Interviewer: The target is the repressor LexA from Weissella, possibly just one domain of it.

Target sequence: MAKKEEKQLNVLRFIYETSHRNGFPPTIREIGDGLGMTSPSTVHGYLTRLQDKGYLFRDPDKPRALEITASGLNAMGIQQNPTIPYLDGPWSKFNPETAHRSPLPDNLIRYAGKLFLMRMTGDNMQKIGIFDGDDLYISQQNDAENGEIVAYIGQDQKVKIARFFRERAQYRFQPENNQYHPEIMFELTIIGRVVSLFRNSIY

Starting binder: SLTPEQKRQLLDPYADMVEFAKEDNNPPHLFEILQADAGLISQFSPEQIQELNESMEKNGIPYYVDENGIPHDKRLQ

Folding the sequences together gives this model.
């Protein structure tokens, strides 16, 4: 790879890393400072080159509005949003290879390969803000620490959501709704830990 | 006041801009950069200005920078 092509990718990588670290893109000055370039005009030259290659989009009406394109992500070797399987039935029949898949949000990429998604059913976790119809991001694991929110197999063989407690002679799966009773289990039936949720609509 | 190594590193981005101007067929963008940076380029050594001018000539760019860092379009002389 030519030296100038490597320099272009370094500019693109700086924009990517800074945007993810800070939640917004860097200014021209910040790019120059981060890469040891003292001239804003030459930083602009690299940005224009990246835009011409289709790696970067700039809103000409908003000088600080930088957006890396899918082509730009590919040029850096960054995998575009992987997908995760959707649990849509009994756990015993769940096959990640054949399941319907949904996009993985960027902020959950650290869980890649371990996540599955399921729809929340019912209101037994309402007190902590988990509502019927929420999409739950679940990190697949077979154990949890006390007080974590988990997906588990209940006595009725259904996947359920509760707060987990390991007690002296039993496991307590605690709903977060006073109208429901905890489920007491004598075998560990955890299938994952709830790490995030997405709510399609607010009513 | 920049170190000698920092001054040498200043030339590298302009070499890239010259090559981009050739590859992208956009010499006017390069001229805008040179105009904006005349103050910085005026601090280059005569050898550095010569290298920049040689790079432009090698790439078919019809510009040069004088000893004061001011860019000129040879076609307008």
């Amino acid at each position: 790879m030519a030296k100038k092509e490597e320099k272009q990718l370094n500019v693109l990588r700086f924009i990517y890393e800074t945007s993810h670290r800070n939640g917004f893109p860097p200014t021209i000055r910040e790019i120059g400072d981060g890469l040891g370039m003292t001239s804003p005009s030459t930083v602009h030259g690299y940005l224009t080159r990246l835009q011409d290659k289709g790696y970067l989009f700039r809103d000409p009406d908003k000088p600080r509005a930088l957006e890396i394109t899918a082509s730009g992500l590919n040029a850096m070797g960054i995998q575009q949003n992987p997908t995760i399987p959707y649990l849509d039935g009994p756990w015993s029949k769940f096959n990640p290879e054949t399941a319907h898949r949904s996009p993985l949000p960027d902020n959950l990429i650290r869980y890649a390969g371990k996540l599955f998604l399921m729809r929340m059913t019912g209101d037994n976790m309402q007190k902590i803000g988990i509502f019927d119809g929420d999409d739950l991001y679940i990190s697949q694991q077979n154990d949890a620490e006390n007080g974590e929110i988990v997906a588990y197999i209940g006595q009725d063989q259904k996947v359920k959501i509760a707060r987990f407690f390991r007690e002296r002679a039993q496991y307590r799966f605690q709903p977060e709704n006073n109208q429901y009773h905890p489920e007491i289990m004598f075998e560990l039936t955890i299938i994952g830990r709830v790490v995030s949720l997405f709510r399609n609509s607010i009513y | 006041s920049l170190t000698p190594e920092q001054k040498r590193q200043l030339l590298d981005p302009y070499a890239d801009m010259v090559e981009f101007a050739k590859e992208d067929n956009n010499p006017p963008h390069l001229f805008e950069i040179l105009q904006a940076d005349a103050g910085l380029i005026s601090q280059f050594s005569p050898e550095q200005i010569q290298e920049l001018n040689e790079s432009m000539e090698k790439n078919g760019i019809p510009y040069y920078v004088d000893e004061n860092g001011i860019p000129h379009d040879k076609r307008l002389q």

Designer: Every structure and every effect on binding discussed here is predicted by computation, not measured.

Interviewer: The first trial is F20Q. In the binder's first helix, F20 packs against the target's K4, Q8, Y46 and R49. What happens with glutamine?

Designer: It is predicted to diminish binding sharply, and no reliable pose emerges. The ring probably covers Y46 and the hydrocarbon stems of K4 and R49 in a way a polar amide cannot.

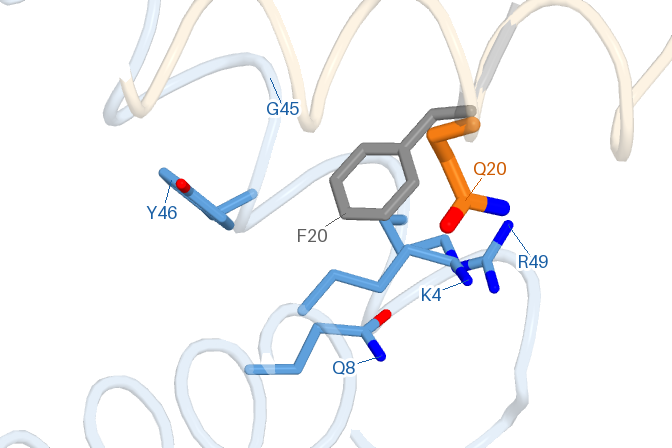
F20Q overlaid on the earlier pose near target K4, Q8, Y46 and R49, with the old side chain gray, the new one orange and target residues blue. Only one of the repeated predictions is pictured each time, with dashes for its possible hydrogen bonds; a bond that most other predictions lack is treated as absent in the text.

Interviewer: Next is D16Y/D24S/L40F. Binder D16 touches target K4 and hydrogen-bonds to Y46, D24 forms a salt bridge with target R49, and L40 grazes target T38 and S39.

Designer: A large predicted loss, with the binder's placement uncertain. Removing two acids from a positively charged patch could explain it, as could the added bulk. The effects can't be separated.

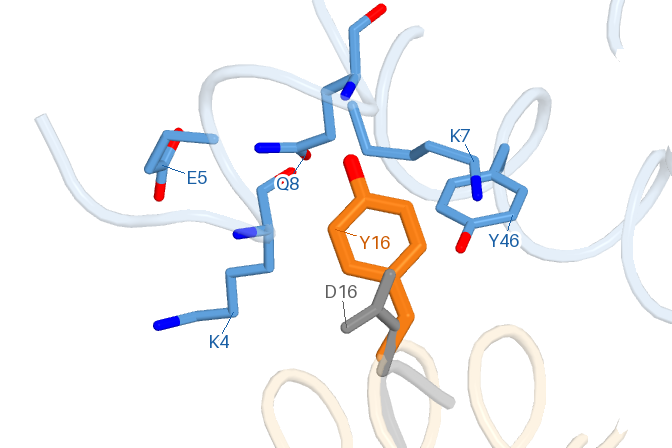
D16Y overlaid on the earlier pose, near target K4, K7, Q8 and Y46.

Interviewer: What about F20I, exchanging the ring that lies on target K4, Q8, Y46 and R49 for a branched hydrocarbon?

Designer: It ranks lower. Isoleucine keeps only the contact with R49. Together with glutamine, this suggests that the position needs reach and a broad face as well as nonpolar character.

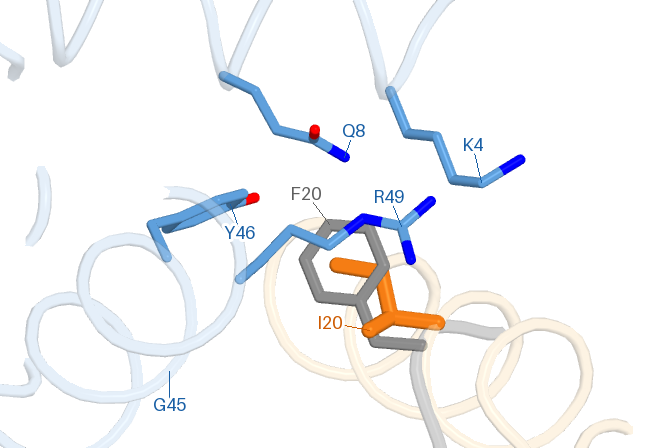
F20I beside target K4, Q8, Y46 and R49.

Interviewer: Further along that helix, E23 makes salt bridges with target K4 and R49. How does E23H fare?

Designer: It is predicted to destabilize the complex severely, leaving no dependable pose. Histidine is shorter and mostly neutral, so it likely cannot hold those two positive side chains as glutamate does.

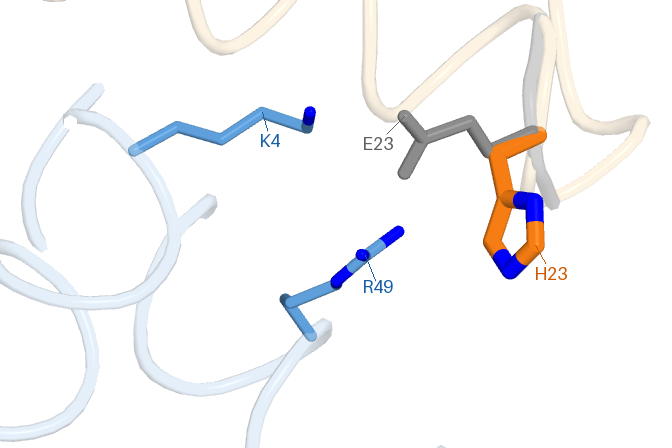
E23H overlaid on the earlier pose, with target K4 and R49.

Interviewer: In the binder's second helix, H29 rests on target T48. What does H29L do?

Designer: It is predicted to boost binding, and this becomes the best design so far. Leucine rests on the same threonine, so the contacts alone don't explain the gain. A compact nonpolar side chain may suit the methyl group of T48 better than a polar ring does.

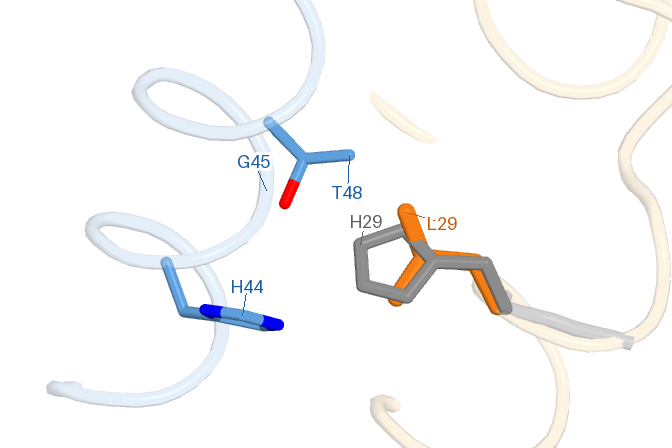
H29L beside target H44, G45 and T48.

Interviewer: Then Q9D, in the first helix, where the glutamine has no steady contact with the target.

Designer: Predicted binding is essentially unchanged, and the replacement isn't kept. Aspartate finds no partner either, so extra negative charge seems to offer little here.

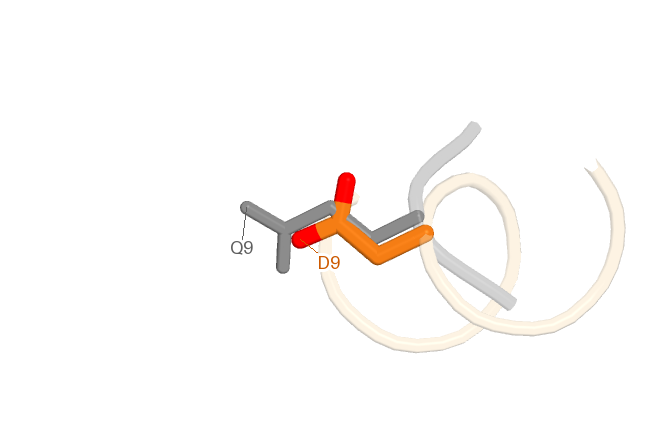
Q9D, with no target residue near enough to draw.

Interviewer: Now D12S/E19D/I33V. Binder D12 brushes target K7, E19 forms a salt bridge with target K4, and I33 packs on target S41.

Designer: That is a poorer predicted binder than the best design so far. Yet S12 gains a hydrogen bond to target K7, D19 keeps the salt bridge, and V33 still meets S41. The contacts give no clear cause, though a lost charge or shorter side chains might contribute.

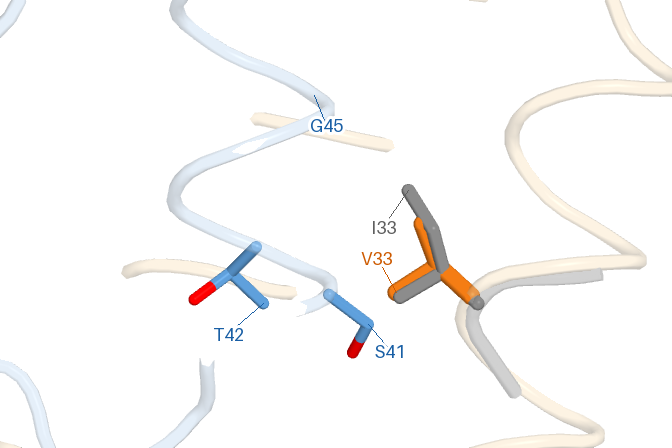
I33V near target S41, T42 and G45.

Interviewer: What if L29, sitting on target T48, becomes tyrosine in L29Y?

Designer: The design ranks lower, so leucine stays. Tyrosine packs on target G45 and T48 and hydrogen-bonds to both T48 and the H44 backbone. Those bonds may not repay the cost of taking a polar group out of water. Like histidine, this polar ring does less well than leucine.

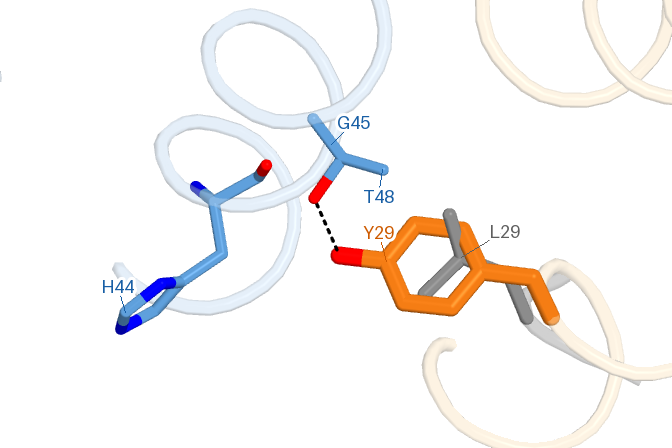
L29Y beside target H44, G45 and T48.

Interviewer: N25G changes a binder loop residue that has no lasting contact with the target.

Designer: It ranks about level and isn't carried forward. Glycine makes no contact either, and the loop appears to tolerate the added flexibility.

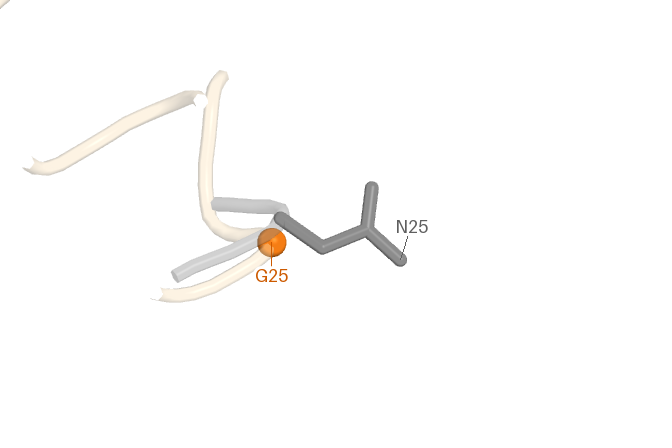
N25G, with no target residue in drawing range.

Interviewer: And M17D/N25G/I33T? Binder M17 lies across target T42, G45 and Y46, N25 is that loop residue, and I33 touches target S41.

Designer: The predicted loss is large, and there is no trustworthy pose. N25G was neutral alone, which points toward the other two. Burying a charge where methionine lay is probably costly, but the more polar threonine at 33 may share the blame.

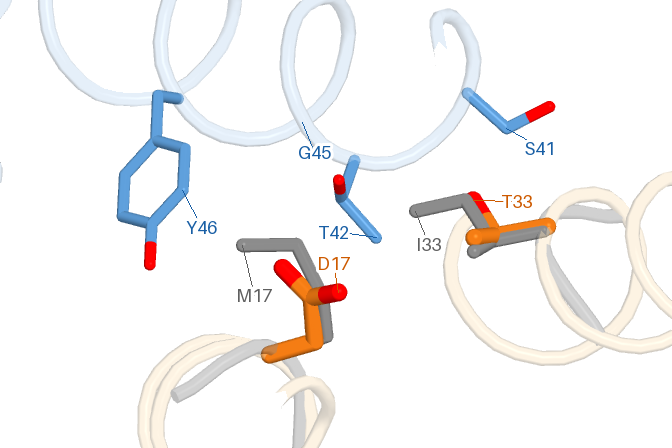
M17D and I33T overlaid on the earlier pose, with target S41, T42, G45 and Y46.

Interviewer: Next, K7A. The binder's own K7, in its first helix, has no steady partner on the target.

Designer: There is no appreciable predicted change, so the best design so far keeps its lysine. Alanine also stays clear of the target, which probably explains the indifference.

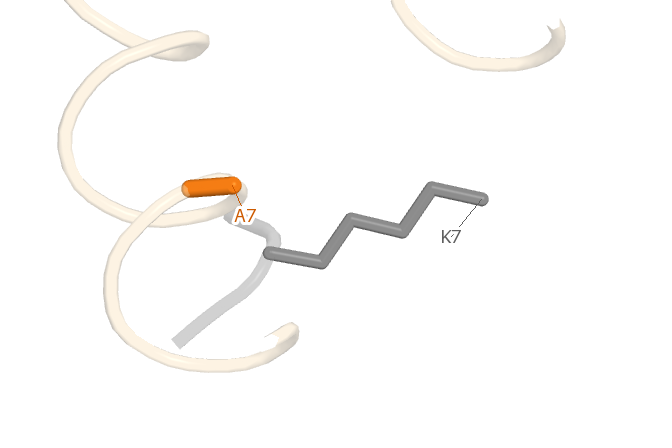
K7A with the old binder overlaid on the new pose and no target residue close enough to show.

Interviewer: How about M17S/E23K/I33R? Binder M17 covers target T42, G45 and Y46, E23 pairs with target K4 and R49, and I33 meets target S41.

Designer: It ranks far lower, without a credible pose. Lysine at 23 would face like charges, serine would leave the methionine's surface uncovered, and arginine may crowd S41. Any of these could be responsible.

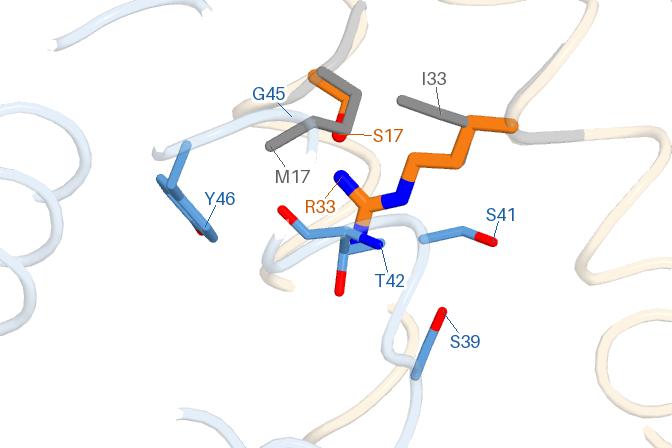
I33R and M17S overlaid on the earlier pose, near target S39, S41, T42, G45 and Y46.

Interviewer: Then D16A/E19W/D37S. In the best design so far, D16 touches target K4, hydrogen-bonds to Y46 and pairs with the target's K7. E19 pairs with target K4, and D37 hydrogen-bonds to target S39 and S41.

Designer: This is predicted to diminish binding greatly, and the binder has no clear placement. Three carboxylates with polar partners disappear together, a plausible cause, although their individual importance remains unknown.

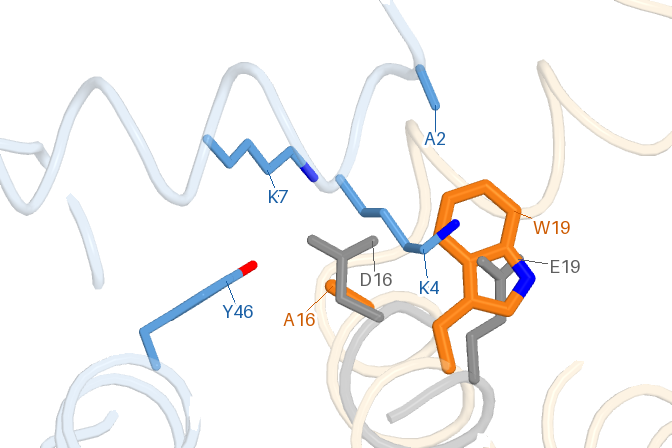
D16A and E19W overlaid on the earlier pose, with target A2, K4, K7 and Y46.

Interviewer: What about K7A/P13D/P27E? Binder P13, in the first helix, packs on target T42. Neither the binder's K7 nor P27, in the second helix, has a steady contact.

Designer: A large predicted gain, and all three replacements enter the best design so far. D13 still packs on T42, and now forms a salt bridge with the target's K7 while touching and hydrogen-bonding to Y46. Elsewhere, binder Q9 hydrogen-bonds to the backbone of target L35 and G36, and D24 packs on target R49.

A7 and E27 make no steady contact. P13D is the likeliest contributor, since it adds an acid beside a lysine and removes a proline from a helix. K7A was neutral alone, but no trial separates P13D from P27E.

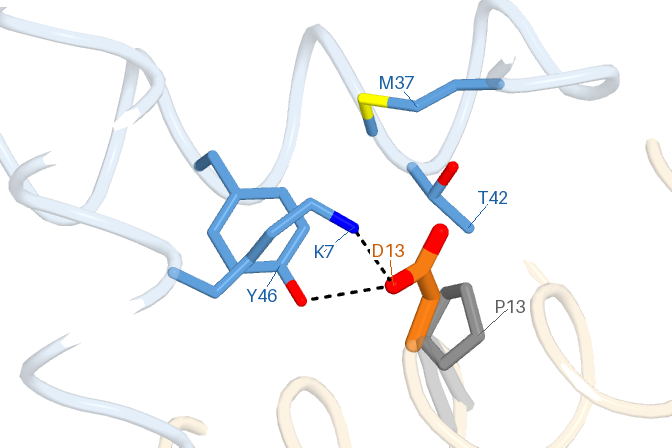
P13D among target K7, M37, T42 and Y46.

Interviewer: From that design comes Q9K/F20L/D37N. Binder Q9 bonds to the backbone of target L35 and G36, F20 packs on target K4, Y46 and R49, and D37 bonds to target S39 and S41.

Designer: It is a much poorer predicted binder, and no pose can be trusted. Losing the ring fits the earlier results at position 20, but lysine could also disrupt the backbone bonds, and asparagine is a weaker hydrogen-bond acceptor than aspartate.

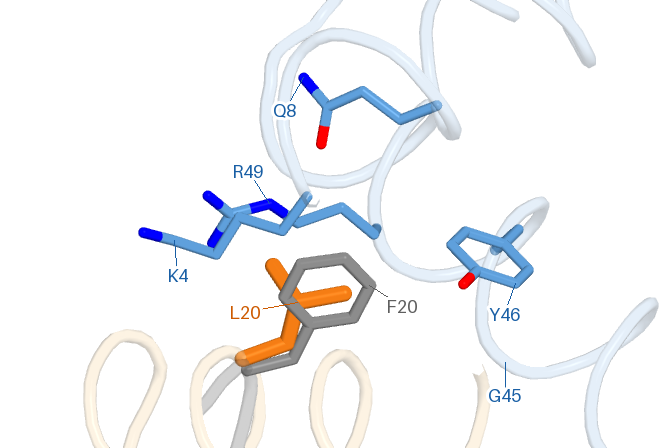
F20L overlaid on the earlier pose, near target K4, Q8, Y46 and R49.

Interviewer: Consider D13M/M17L/F20M. Binder D13 engages target K7, T42 and Y46, M17 lies on target T42, G45 and Y46, and F20 on target K4, Y46 and R49.

Designer: It is predicted to destabilize the complex. L17 and M20 keep their predecessors' partners, and M20 also reaches target Q8, but M13 touches only target M37. Binder Q9 loses its bond to target L35, while D16 and D24 no longer pack on target Y46 and R49, respectively. The missing polar links at 13 may matter, though methionine could also be an imperfect substitute for the ring.

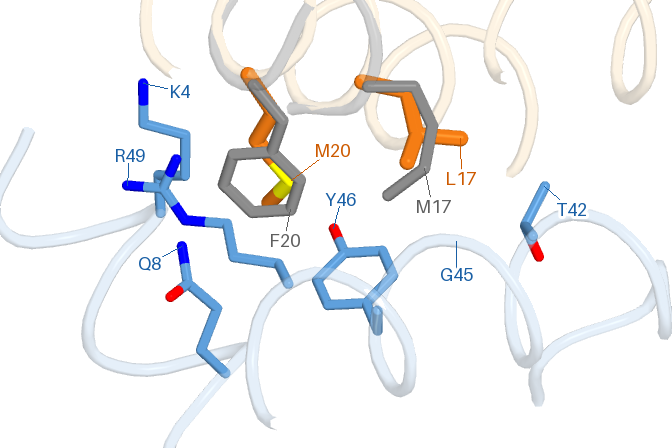
F20M and M17L near target K4, Q8, T42, G45, Y46 and R49.

Interviewer: And L10R/D16E/F20M? Binder L10 just grazes target S39, D16 packs on target K4 and Y46 and hydrogen-bonds to the latter, and F20 covers target K4, Y46 and R49.

Designer: It ranks far lower. R10 only skims target T38 and S39. E16 keeps the hydrogen bond but stops packing on Y46, and M20 loses K4. Binder Q9's backbone bonds and D13's bond to Y46 also vanish. The helix may sit less well, though no single replacement can be blamed.

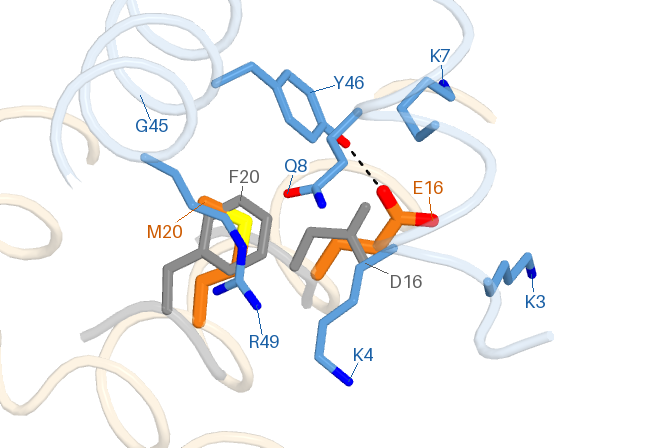
F20M and D16E near target K4, K7, Q8, Y46 and R49.

Interviewer: Which design is best overall?

Designer: The one carrying K7A/P13D/H29L/P27E. It ranks far higher than the start, and its interface is predicted with confidence.

Final binder: SLTPEQARQLLDDYADMVEFAKEDNNEPLLFEILQADAGLISQFSPEQIQELNESMEKNGIPYYVDENGIPHDKRLQ

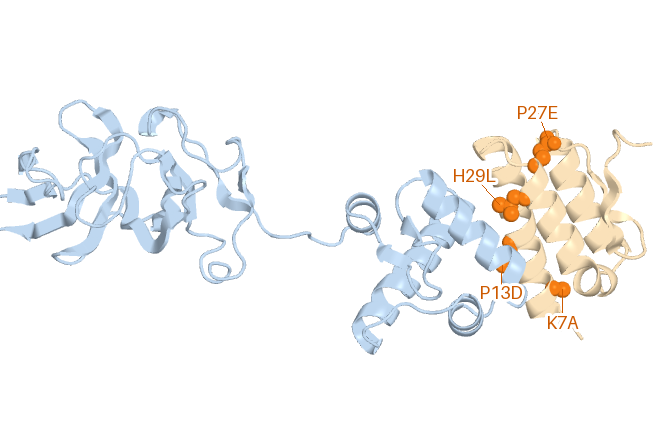
The whole final complex, with the target pale blue, the binder pale orange and side chains that differ from the start as orange spheres.

Interviewer: So what does this target want from a binder?

Designer: The predictions favor a first helix that combines nonpolar packing with well-placed acids. Binder F20 and M17 cover the area around target Y46. Around them, D13 pairs with target K7, D16 bonds to Y46, E19 and E23 pair with K4, and E23 and D24 with R49. Binder Q9 reaches the backbone of target L35 and G36.

On the second helix, they favor compact, nonpolar L29 against target T48, with I33 on S41 and D37 bonding to S39 and S41. The evidence is firmest for phenylalanine at 20, glutamate at 23 and leucine at 29, which were each varied alone. The other preferences rest on modelled contacts and combined replacements.

The predictions argue against giving up the ring at 20, neutralizing or reversing the acids facing the target's lysines and arginine, making 17 and 33 polar, or putting a polar ring at 29, even one that adds hydrogen bonds.